The antibody covered one face of a Barstar domain protein from Coriobacteriales: a helix with exposed hydrophobic side chains, the edge of the neighboring beta sheet, and the acidic loop connecting them. Structures and effects on binding alike were a model's predictions, and none was measured.

Target sequence: MTDVVERPRYILSAKKMSDRNKALDYMYETLPLPSDGGRNLDAIADLMGELPSCVIELRHVELLDGNGPLAEWGLQLRRMLFDTALQRDDLDLVIVR

Starting antibody Fv: VH: QVQLVQSGAEVKKPGSSVKVSCKASGGSYNIVFVSWVRQAPGQGLEWMGWIVPILGIENYAQKFQGRVIITADESSNTAYMELNSLKSEDTAVYYCAKITTTQRGDRITLNNGAMDIWGQGTMVTVSS VL: DIVLTQTPLSLPVSLGDQASISCRSSQSLSDGNDQNRLHWYLQKPGQSPKLLIYKASERYSGVPDRFSGSGSGTDFTLKISRVEAEDLGVYFCSQLFGPEPFTFGAGTKLELK

Modelled complex:
């Protein structure tokens, strides 16, 4: 019996993150986070720490390499997602190029 | 089956540097999440740092901050640990270890931090 | 840093004995979803450590069922139901918890009386 099929999966595509505000809007629209949450990576990390068990899939990760439209903030986003998943056994981070 | 093969033993003088390699082989496994751990003779295990090459991130234990550099070359499927300004107390066996991941085609799942596959160890001796 | 305290540091046994090793954490290793981020490794003489138990109670592939892990929060136990010669060596508990550095217990040496 596999539990992976029963967990919600949220897809974050870096192609939809053309600037910081759009990336924040996109994450709040895509992840089941309170709509009145803070508009910064620390606030999102705190809210993600309270999510039910889930899978987060980050697609086109190379667009967040510091040379993309988000520059260094894109690296901070990747680090935040990784650190959040590392804190929990029940939140899997899937990386797709 | 996946193996981590490390470079050979080294004898170094105080003040010099050492760079240990850790190559993954035995299948289509890529270096995805690798930790470095050392063990001084007769002593326990001490974590040094990790690297996640696909995300371009690394983390170092505070004790080694400024002296250790962990890198990876995805094309050669090899991770490296460089320790600078060596002292006699750096004499130890240095291990690389894969942290659990699942790879299915283009998809890499980063899970919790159990170290499931370890290299054979590299003895580094620092003496005058 | 999260401190892991192992007891005993040395555990003399006879083959066939039951053995029990404790690991106590300075902070809870539970993530609030009943997951416990405590892992057990065996290092046989002259060898690299090998993973035995992950997430407190899950046996790694190929580990005999005489090994079992239990505990939650701050207190964890590794048990061997019937010690065999191949089980001798040093047992380490370890944790990875969020941005905290990885830490290890000091080790428990399982050795013949």
């Amino acid at each position: 019996m596999t539990d992976v099929v029963e967990r919600p999966r949220y897809i974050l595509s870096a192609k939809k993150m053309s600037d910081r505000n759009k990336a924040l809007d996109y994450m709040y629209e895509t992840l089941p986070l309170p709509s009145d949450g803070g508009r910064n990576l620390d606030a999102i990390a705190d809210l993600m720490g309270e999510l039910p068990s889930c899978v987060i899939e980050l697609r086109h990760v190379e667009l967040l390499d510091g040379n993309g439209p988000l520059a260094e903030w894109g690296l901070q986003l990747r680090r935040m997602l990784f650190d959040t998943a590392l804190q929990r056994d029940d939140l899997d981070l899937v990386i797709v190029r | 089956q996946v193996q981590l093969v490390q470079s050979g033993a080294e004898v170094k003088k105080p003040g010099s540097s050492v760079k240990v390699s850790c190559k993954a082989s035995g299948g289509s496994y890529n270096i995805v999440f690798v930790s470095w751990v050392r063990q001084a003779p007769g002593q326990g295990l001490e974590w040094m740092g990790w690297i996640v090459p696909i995300l371009g991130i690394e983390n170092y234990a505070q004790k080694f901050q400024g002296r250790v550099i962990i890198t990876a070359d995805e094309s050669s499927n090899t991770a490296y640990m460089e320790l600078n300004s060596l002292k006699s107390e750096d004499t130890a066996v240095y291990y690389c270890a894969k942290i659990t991941t699942t790879q299915r085609g283009d998809r890499i799942t980063l899970n919790n931090g159990a170290m499931d596959i370890w290299g054979q160890g590299t003895m580094v001796t620092v003496s005058s | 840093d999260i401190v892991l305290t192992q007891t005993p540091l040395s555990l003399p046994v006879s083959l066939g004995d039951q053995a029990s090793i404790s690991c106590r954490s300075s902070q809870s290793l539970s993530d609030g979803n009943d997951q416990n981020r405590l892992h057990w490794y065996l290092q046989k003489p002259g060898q690299s450590p090998k993973l035995l138990i992950y997430k407190a109670s899950e046996r790694y592939s190929g580990v005999p069922d005489r090994f079992s892990g239990s505990g939650s929060g701050t207190d964890f136990t590794l048990k061997i139901s019937r010690v065999e010669a191949e089980d001798l060596g040093v047992y380490f508990c370890s944790q990875l918890f969020g941005p905290e550095p990885f830490t290890f217990g000091a080790g428990t040496k399982l050795e013949l009386k």

Numbering runs sequentially along each chain, without an antibody numbering scheme. Antibody residues are labelled heavy or light, and unlabelled residues belong to the target.

At the start, heavy Phe33 and CDR-H2 surrounded Phe82 on the helix. CDR-H3 paired its backbone with Leu93 and Ile95 at the sheet edge, and CDR-L1 faced Asp89 and Asp90 in the loop. This design was the first reference.

## Mutant 1: CDR-H1 and H2

Heavy Phe33 to Tyr, Leu55 to Glu, Ile57 to Leu and Asn59 to Phe were strongly disfavored by the calculation. The mutant had no reliable pose, so its contacts were unknown. In the reference, heavy Phe33, Leu55 and Ile57 all touched Phe82, and putting a carboxylate into that hydrophobic cluster was a plausible cost.

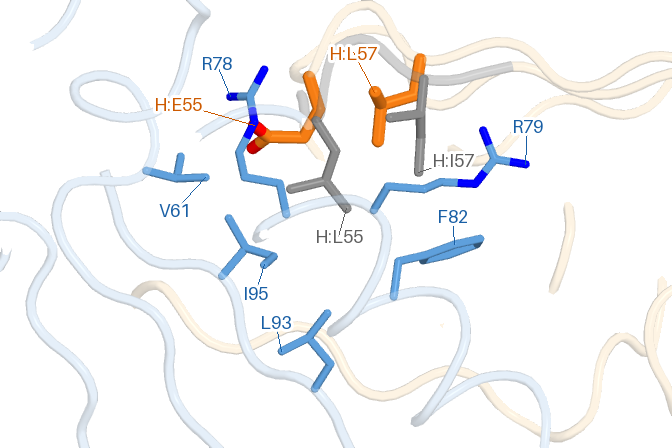
Heavy Leu55 to Glu and Ile57 to Leu, overlaid on the reference pose near Arg79, Phe82 and Ile95, with old side chains gray, new ones orange and target residues blue. Only one of the repeated predictions is pictured each time, with dashes for its possible hydrogen bonds; the description keeps to bonds found in a majority of the models.

## Mutant 2: CDR-H3 and L3

With heavy Leu110 to Ile, heavy Asn112 to Ile and light Leu96 to Arg, predicted affinity was essentially unchanged. Heavy Ile110 kept the backbone hydrogen bond to Leu93 but left Phe82 and Ile95, and heavy Ile112 gave up the hydrogen bond to Asp89. Light Arg96 added one to the Leu86 backbone, perhaps compensating. The reference stayed.

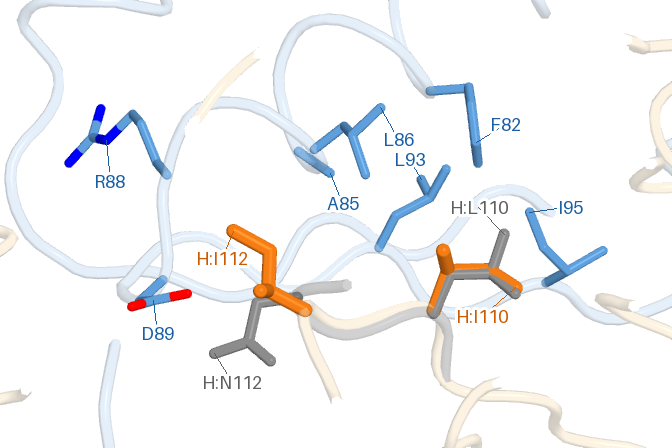
Heavy Leu110 to Ile and Asn112 to Ile, with Phe82, Asp89, Leu93 and Ile95.

## Mutant 3: CDR-H3 and L1

The combination of heavy Leu110 to Tyr, heavy Asn112 to Pro, light Gly32 to Arg and light Gln35 to Asn scored above the reference. Heavy Tyr110 preserved the contacts with Phe82, Ile95 and the Leu93 backbone, while heavy Pro112 traded polar contact with Asp89 for packing against Leu86. Light Arg32 reached the Gly49 backbone, where glycine had offered nothing, although it came close to the positive Arg88. Light Asn35 stayed against Asp89. No mutation could be credited alone, and all four entered the new reference.

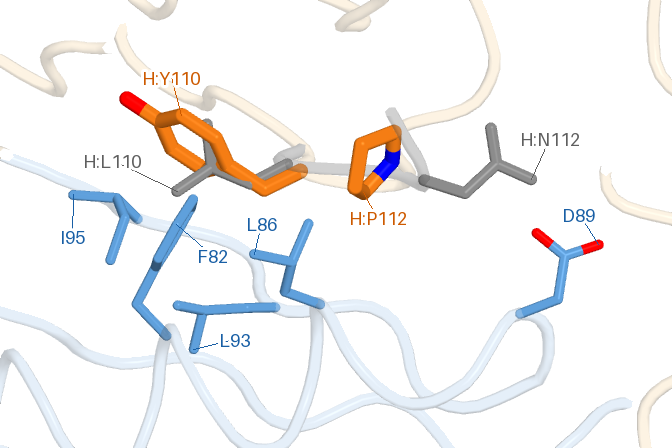
Heavy Leu110 to Tyr and Asn112 to Pro, with Phe82, Leu86, Asp89 and Ile95.

## Mutant 4: CDR-H3 and L1

Heavy Ile108 to Asp, heavy Tyr110 to Val, heavy Asn111 to Tyr and light Arg32 to Asn lowered predicted affinity sharply. Backbone pairing with the sheet survived, but the smaller heavy Val110 no longer reached Ile95. Heavy Tyr111 lost the hydrogen bond to Asp92, light Asn32 made no lasting contact, and the salt bridge from light Arg37 to Asp89 disappeared. Strand pairing alone seemed insufficient.

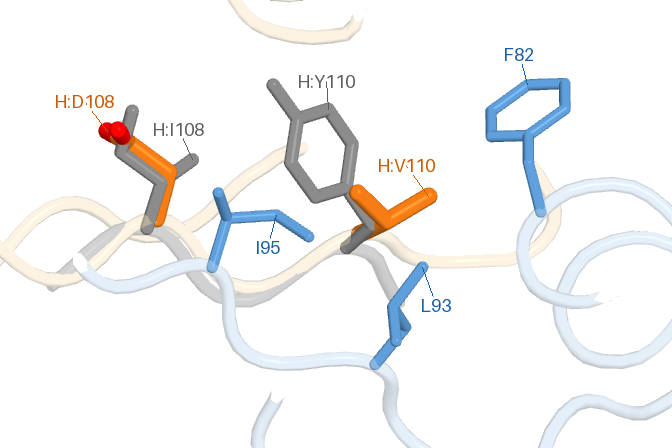
Heavy Tyr110 to Val and Ile108 to Asp, beside Phe82, Leu93 and Ile95.

## Mutant 5: CDR-H3 and L1

After heavy Thr101 to Val, heavy Pro112 to Asn and light Arg32 to Tyr, the antibody was less likely to bind, by the model. Heavy position 101 stayed out of the interface. Heavy Asn112 recovered its hydrogen bond to Asp89 but left Leu86, and light Tyr32 only grazed Gly49 and Arg88. The recovered bond apparently did not cover these losses.

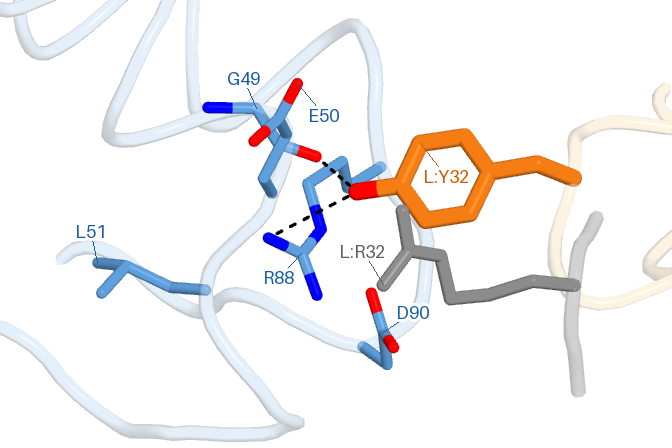
Light Arg32 to Tyr, near Gly49, Arg88 and Asp90.

## Mutant 6: CDR-H2 and L1

The calculation favored heavy Gly56 to Asp, light Asp31 to Arg and light Asn33 to Ala. Light Asp31 had sat beside the equally negative Asp89 and Asp90. Arginine removed that likely repulsion and hydrogen-bonded to the Gln87 backbone. Light Ala33 lost a hydrogen bond to Asp90 but bonded to Asp89 through its backbone, and light Arg32 gained a salt bridge with Asp90, while light Arg37 lost its bridge with Asp89. Heavy Asp56 only brushed Arg78, so the gain probably came from CDR-L1. This mutant became the reference.

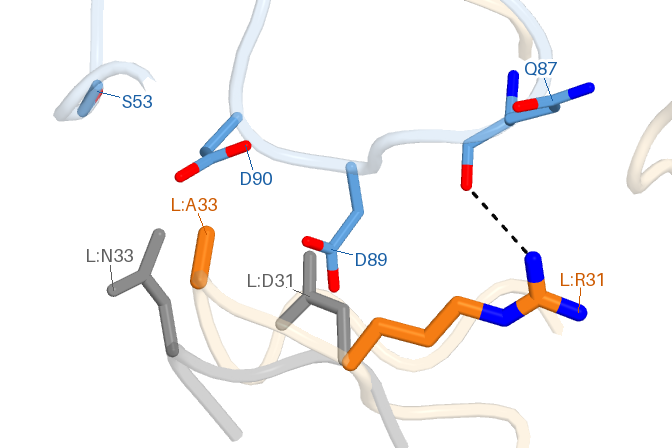
Light Asn33 to Ala and Asp31 to Arg, facing Gln87, Asp89 and Asp90.

## Mutant 7: CDR-H2, L1 and L3

Predicted affinity decreased with heavy Asp56 to Gly, light Arg31 to Leu and light Leu96 to Thr. Heavy position 56 remained marginal, and light position 96 had no lasting contact before or after. Light Leu31 kept its backbone bond to Asp89 but lost the bond to Gln87. A hydrophobic side chain may have suited this polar loop poorly.

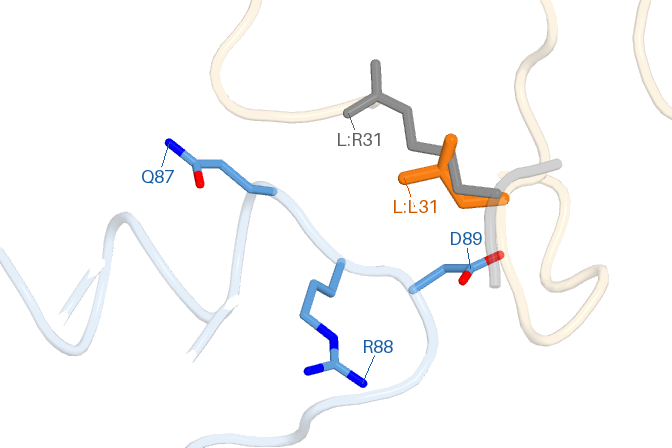
Light Arg31 to Leu, beside Gln87, Arg88 and Asp89.

## Mutant 8: CDR-H3 and L1

A mutant carrying heavy Asp106 to Phe, heavy Tyr110 to His, heavy Pro112 to Tyr and light Arg32 to Tyr scored below the reference. Heavy Phe106 picked up Ile95, but heavy His110 lost both its packing and its bond to Leu93, suggesting a shifted CDR-H3. Heavy Tyr112 lay against Asp89 instead of Leu86. Light Tyr32 lacked the arginine's Asp90 salt bridge and its bonds to the Gly49 and Leu51 backbones.

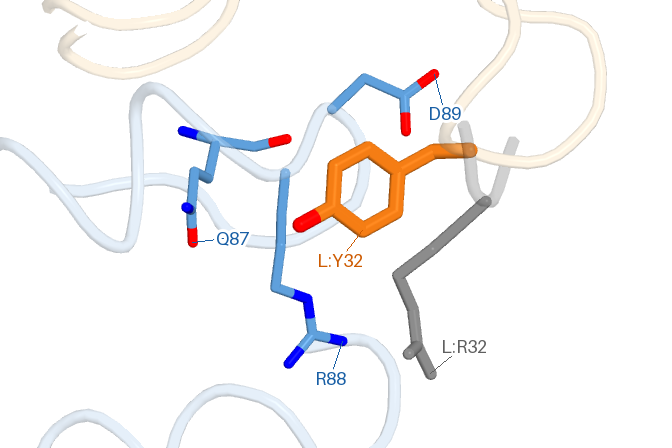
Light Arg32 to Tyr near Gln87, Arg88 and Asp89, with the reference overlaid on the mutant's pose.

## Mutant 9: CDR-H3 and L1

Heavy Thr101 to Asn, heavy Arg107 to Glu, heavy Pro112 to Ser and light Arg37 to Met scored level with the reference, which was retained. Heavy Arg107 had bridged to Glu57 while lying near Arg9 and Arg59. Glutamate faced a like charge at Glu57 instead but still rested on Val94 and Val96, so packing may have mattered more than charge on this mixed patch. Heavy Ser112 stayed on Leu86. Light Met37 lost hydrogen bonds to the Leu86 and Arg88 backbones, perhaps offset by new ones from heavy Asn111 to Asp92 and light Arg32 to Glu50.

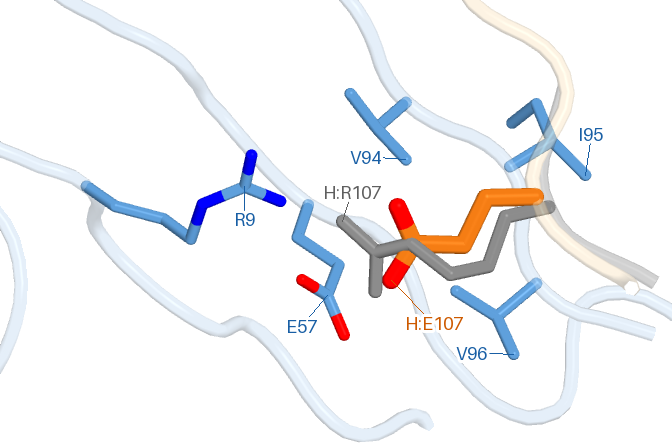
Heavy Arg107 to Glu, with Arg9, Glu57, Val94 and Val96.

## Mutant 10: CDR-H2, H3 and L1

By the model, heavy Ile54 to Val, heavy Ile108 to Leu, heavy Tyr110 to Gly and light Ser30 to Ile made binding much less likely. The shorter heavy Val54 lost Val61, and light Ile30 made no lasting contact. CDR-H3 slipped along the sheet: heavy Leu108 paired with Leu93 instead of Ile95, and heavy Gly110 with Leu91. Removing the ring that had lain against Phe82 and Ile95 may have allowed the slip.

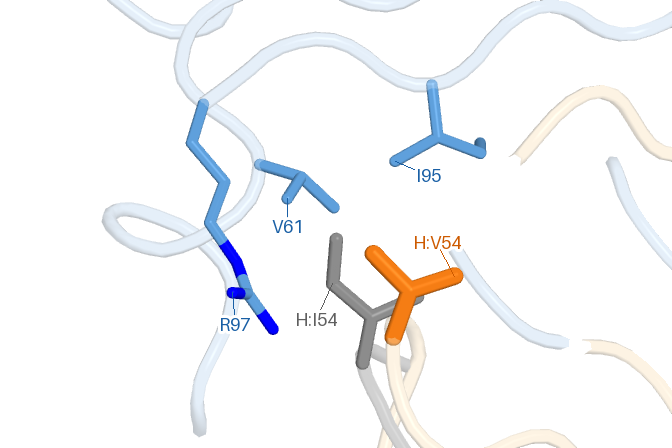
Heavy Ile54 to Val, with Val61, Ile95 and Arg97.

## Mutant 11: CDR-H2, H3 and L1

Heavy Leu55 to Phe, heavy Asp106 to Glu, light Ser30 to Asp and light Arg31 to Asn scored far below the reference. Heavy Phe55 reached Val61 and Leu93, but backbone bonds from heavy position 55 to Arg78 and heavy Glu58 to Arg79 vanished, as though the ring had displaced CDR-H2. Heavy Glu106 stayed peripheral. CDR-L1 became more negative beside the acidic loop and lost backbone bonds to Asp89.

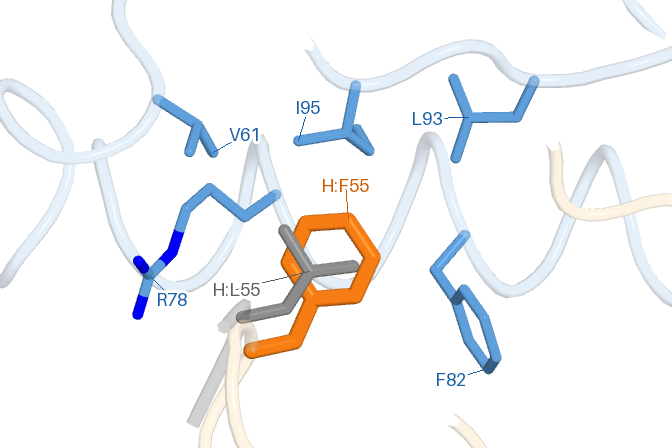
Heavy Leu55 to Phe, among Val61, Arg78, Phe82, Leu93 and Ile95.

## Mutant 12: CDR-H1, H2, H3 and L1

The calculation heavily disfavored heavy Phe33 to Glu, heavy Leu55 to Asp, heavy Asn111 to Lys and light Arg32 to Leu. The model could not place the antibody with confidence. Acids had replaced hydrophobic partners of Phe82, and leucine could not form the Asp90 salt bridge, so both regions were probably compromised.

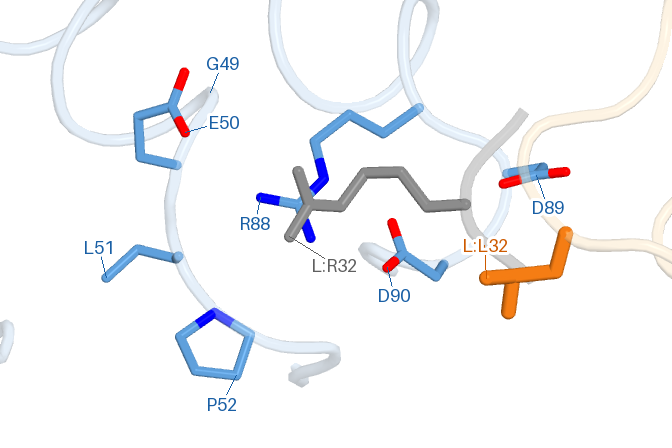
Light Arg32 to Leu, overlaid on the reference pose near Gly49, Leu51 and Asp90.

## Mutant 13: CDR-H1, H2, H3 and L1

Predicted affinity fell steeply with heavy Phe33 to Leu, heavy Glu58 to Asp, heavy Asn111 to Gly and light Arg31 to Leu. Heavy Leu33 still touched Phe82, heavy Asp58 kept its backbone bond to Arg79, and heavy Gly111 was marginal. The clearer losses were in CDR-L1: light Leu31 merely rested on Gln87, and light Arg32 lost bonds to Gly49 and Asp89.

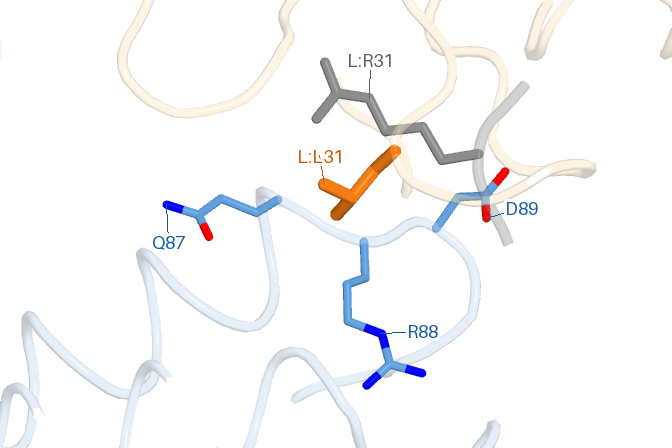
Light Arg31 to Leu, next to Gln87, Arg88 and Asp89.

## Mutant 14: CDR-H1, H2 and H3

With heavy Phe33 to Leu, Leu55 to Phe and Tyr110 to Phe, the antibody was far less likely to bind, by the model. Heavy Phe110 reproduced the tyrosine's contacts, but heavy Leu33 fell away from Phe82. Heavy Phe55 again came with lost backbone bonds to Arg78 and Arg79, although heavy Ile54 gained one to Arg78. Shape around Phe82 appeared to matter beyond hydrophobicity alone.

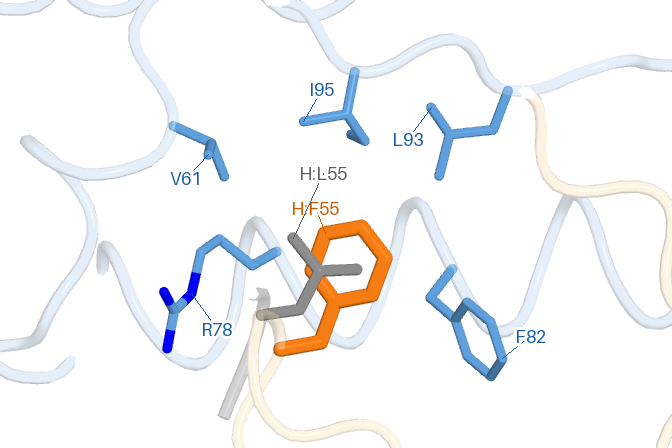
Heavy Leu55 to Phe, with Arg78, Phe82, Leu93 and Ile95.

## Mutant 15: CDR-H2, H3 and L1

Heavy Leu55 to Lys, heavy Pro112 to Tyr and light Arg32 to Leu brought a large decrease in predicted affinity. No dependable pose emerged. Heavy Leu55 had nestled against Arg78, Phe82 and Ile95, and every mutant with a charge there, of either sign, lost its pose. Burying that charge was a likely cost, though never tested alone.

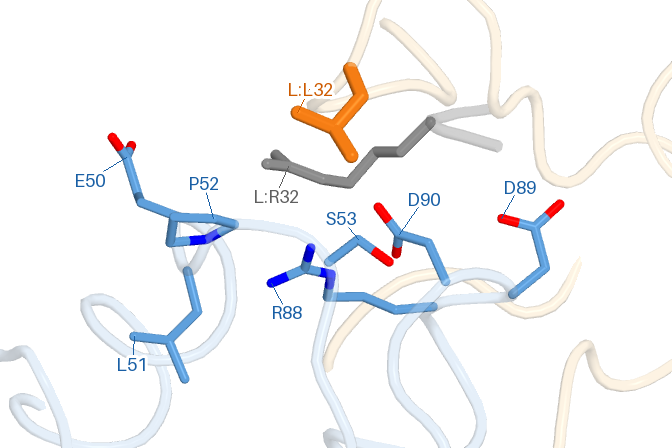
Light Arg32 to Leu, near Glu50, Leu51, Arg88 and Asp90.

## Mutant 16: CDR-H2 and L1

Heavy Trp50 to Phe, heavy Asn59 to Trp and light Arg32 to Gln were disfavored by the calculation. Heavy Phe50 kept Phe82 but lost Leu86, and heavy Trp59 found no partner. Light Gln32 only skimmed Asp90, and its neighbors lost their backbone bonds to Asp89. A shorter, neutral amide seemed unable to replace arginine's reach and charge.

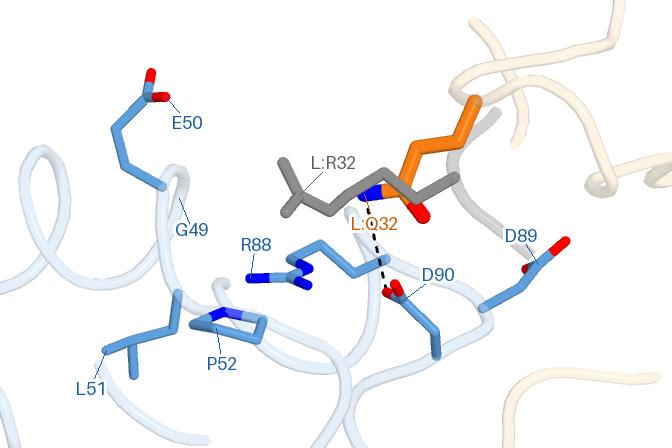
Light Arg32 to Gln, with Gly49, Leu51, Asp89 and Asp90.

## Mutant 17: CDR-H3 and L3

The set of heavy Arg107 to Trp, heavy Ile108 to Phe, light Phe97 to Leu and light Gly98 to Val scored far below the reference. Heavy Trp107 lost Glu57 and Val96, and heavy Phe108 no longer paired with the Ile95 backbone. Light Leu97 left Asp89, while light Val98 touched Leu86 without glycine's backbone bond. Added bulk probably hindered close backbone approach at both sites.

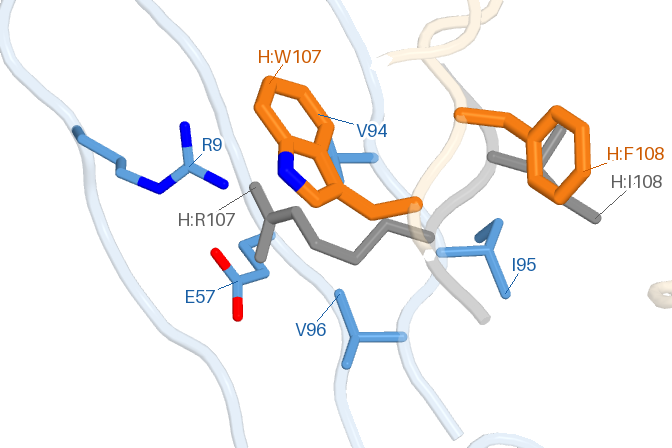
Heavy Arg107 to Trp and Ile108 to Phe, with Glu57, Val94, Ile95 and Val96.

## Mutant 18: CDR-L1

Light Arg31 to Gly, Ala33 to Ser and Asp34 to Gly left predicted affinity about the same, and the reference stood. Light Gly31 lost the bonds to Gln87 and Asp89, while light Ser33 added a side-chain hydrogen bond to Asp89. That bond and the removal of a nearby acid may have compensated. Arginine at light position 31 was thus dispensable in this combination.

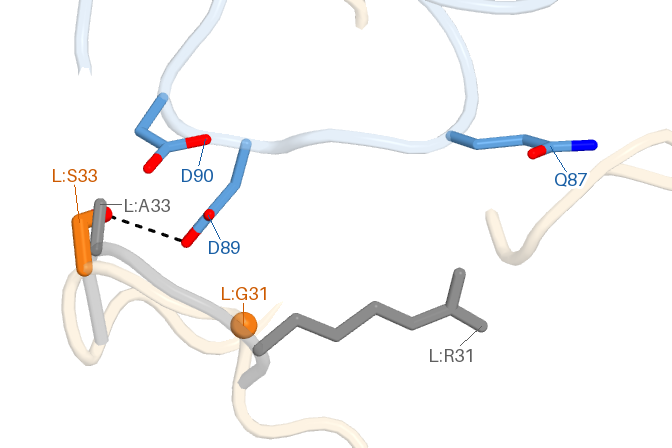
Light Ala33 to Ser and Arg31 to Gly, beside Gln87, Asp89 and Asp90.

## The best design and the target's preferences

Mutant 6 was best overall, with a confidently modelled interface and predicted affinity far above the start. It carried heavy Asp56, Tyr110 and Pro112, and light Arg31, Arg32, Ala33 and Asn35.

Final sequence: VH: QVQLVQSGAEVKKPGSSVKVSCKASGGSYNIVFVSWVRQAPGQGLEWMGWIVPILDIENYAQKFQGRVIITADESSNTAYMELNSLKSEDTAVYYCAKITTTQRGDRITYNPGAMDIWGQGTMVTVSS VL: DIVLTQTPLSLPVSLGDQASISCRSSQSLSRRADNNRLHWYLQKPGQSPKLLIYKASERYSGVPDRFSGSGSGTDFTLKISRVEAEDLGVYFCSQLFGPEPFTFGAGTKLELK

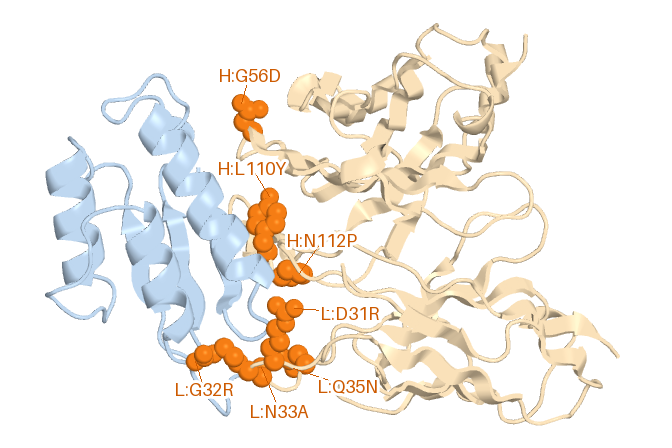
The whole final complex, with the target pale blue, the antibody pale orange and side chains that differ from the start as orange spheres.

These preferences were inferred from grouped mutations. Around Phe82, Leu86 and Ile95, the predictions favored a closely fitted hydrophobic surface: heavy Phe33, Trp50, Val52, Ile54, Leu55, Ile57 and Tyr110, with a compact residue at heavy position 112. Every mutant that altered heavy Phe33 or Leu55 scored far lower.

At the sheet edge, they favored heavy Ile108 and Tyr110 holding their backbone pairing with Ile95 and Leu93. Heavy position 107 tolerated either charge while packing on Val94 and Val96.

At the Asp89 and Asp90 loop, they favored hydrogen-bond donors and positive charge, especially light Arg32, whose replacement always accompanied lower predicted affinity. Light positions 31, 33 and 37 allowed more variation. By the model, the things to avoid were charge or extra bulk at heavy position 55, bulk that disrupted backbone pairing, leucine at light positions 31 and 32, and acidic side chains facing the target's acidic loop.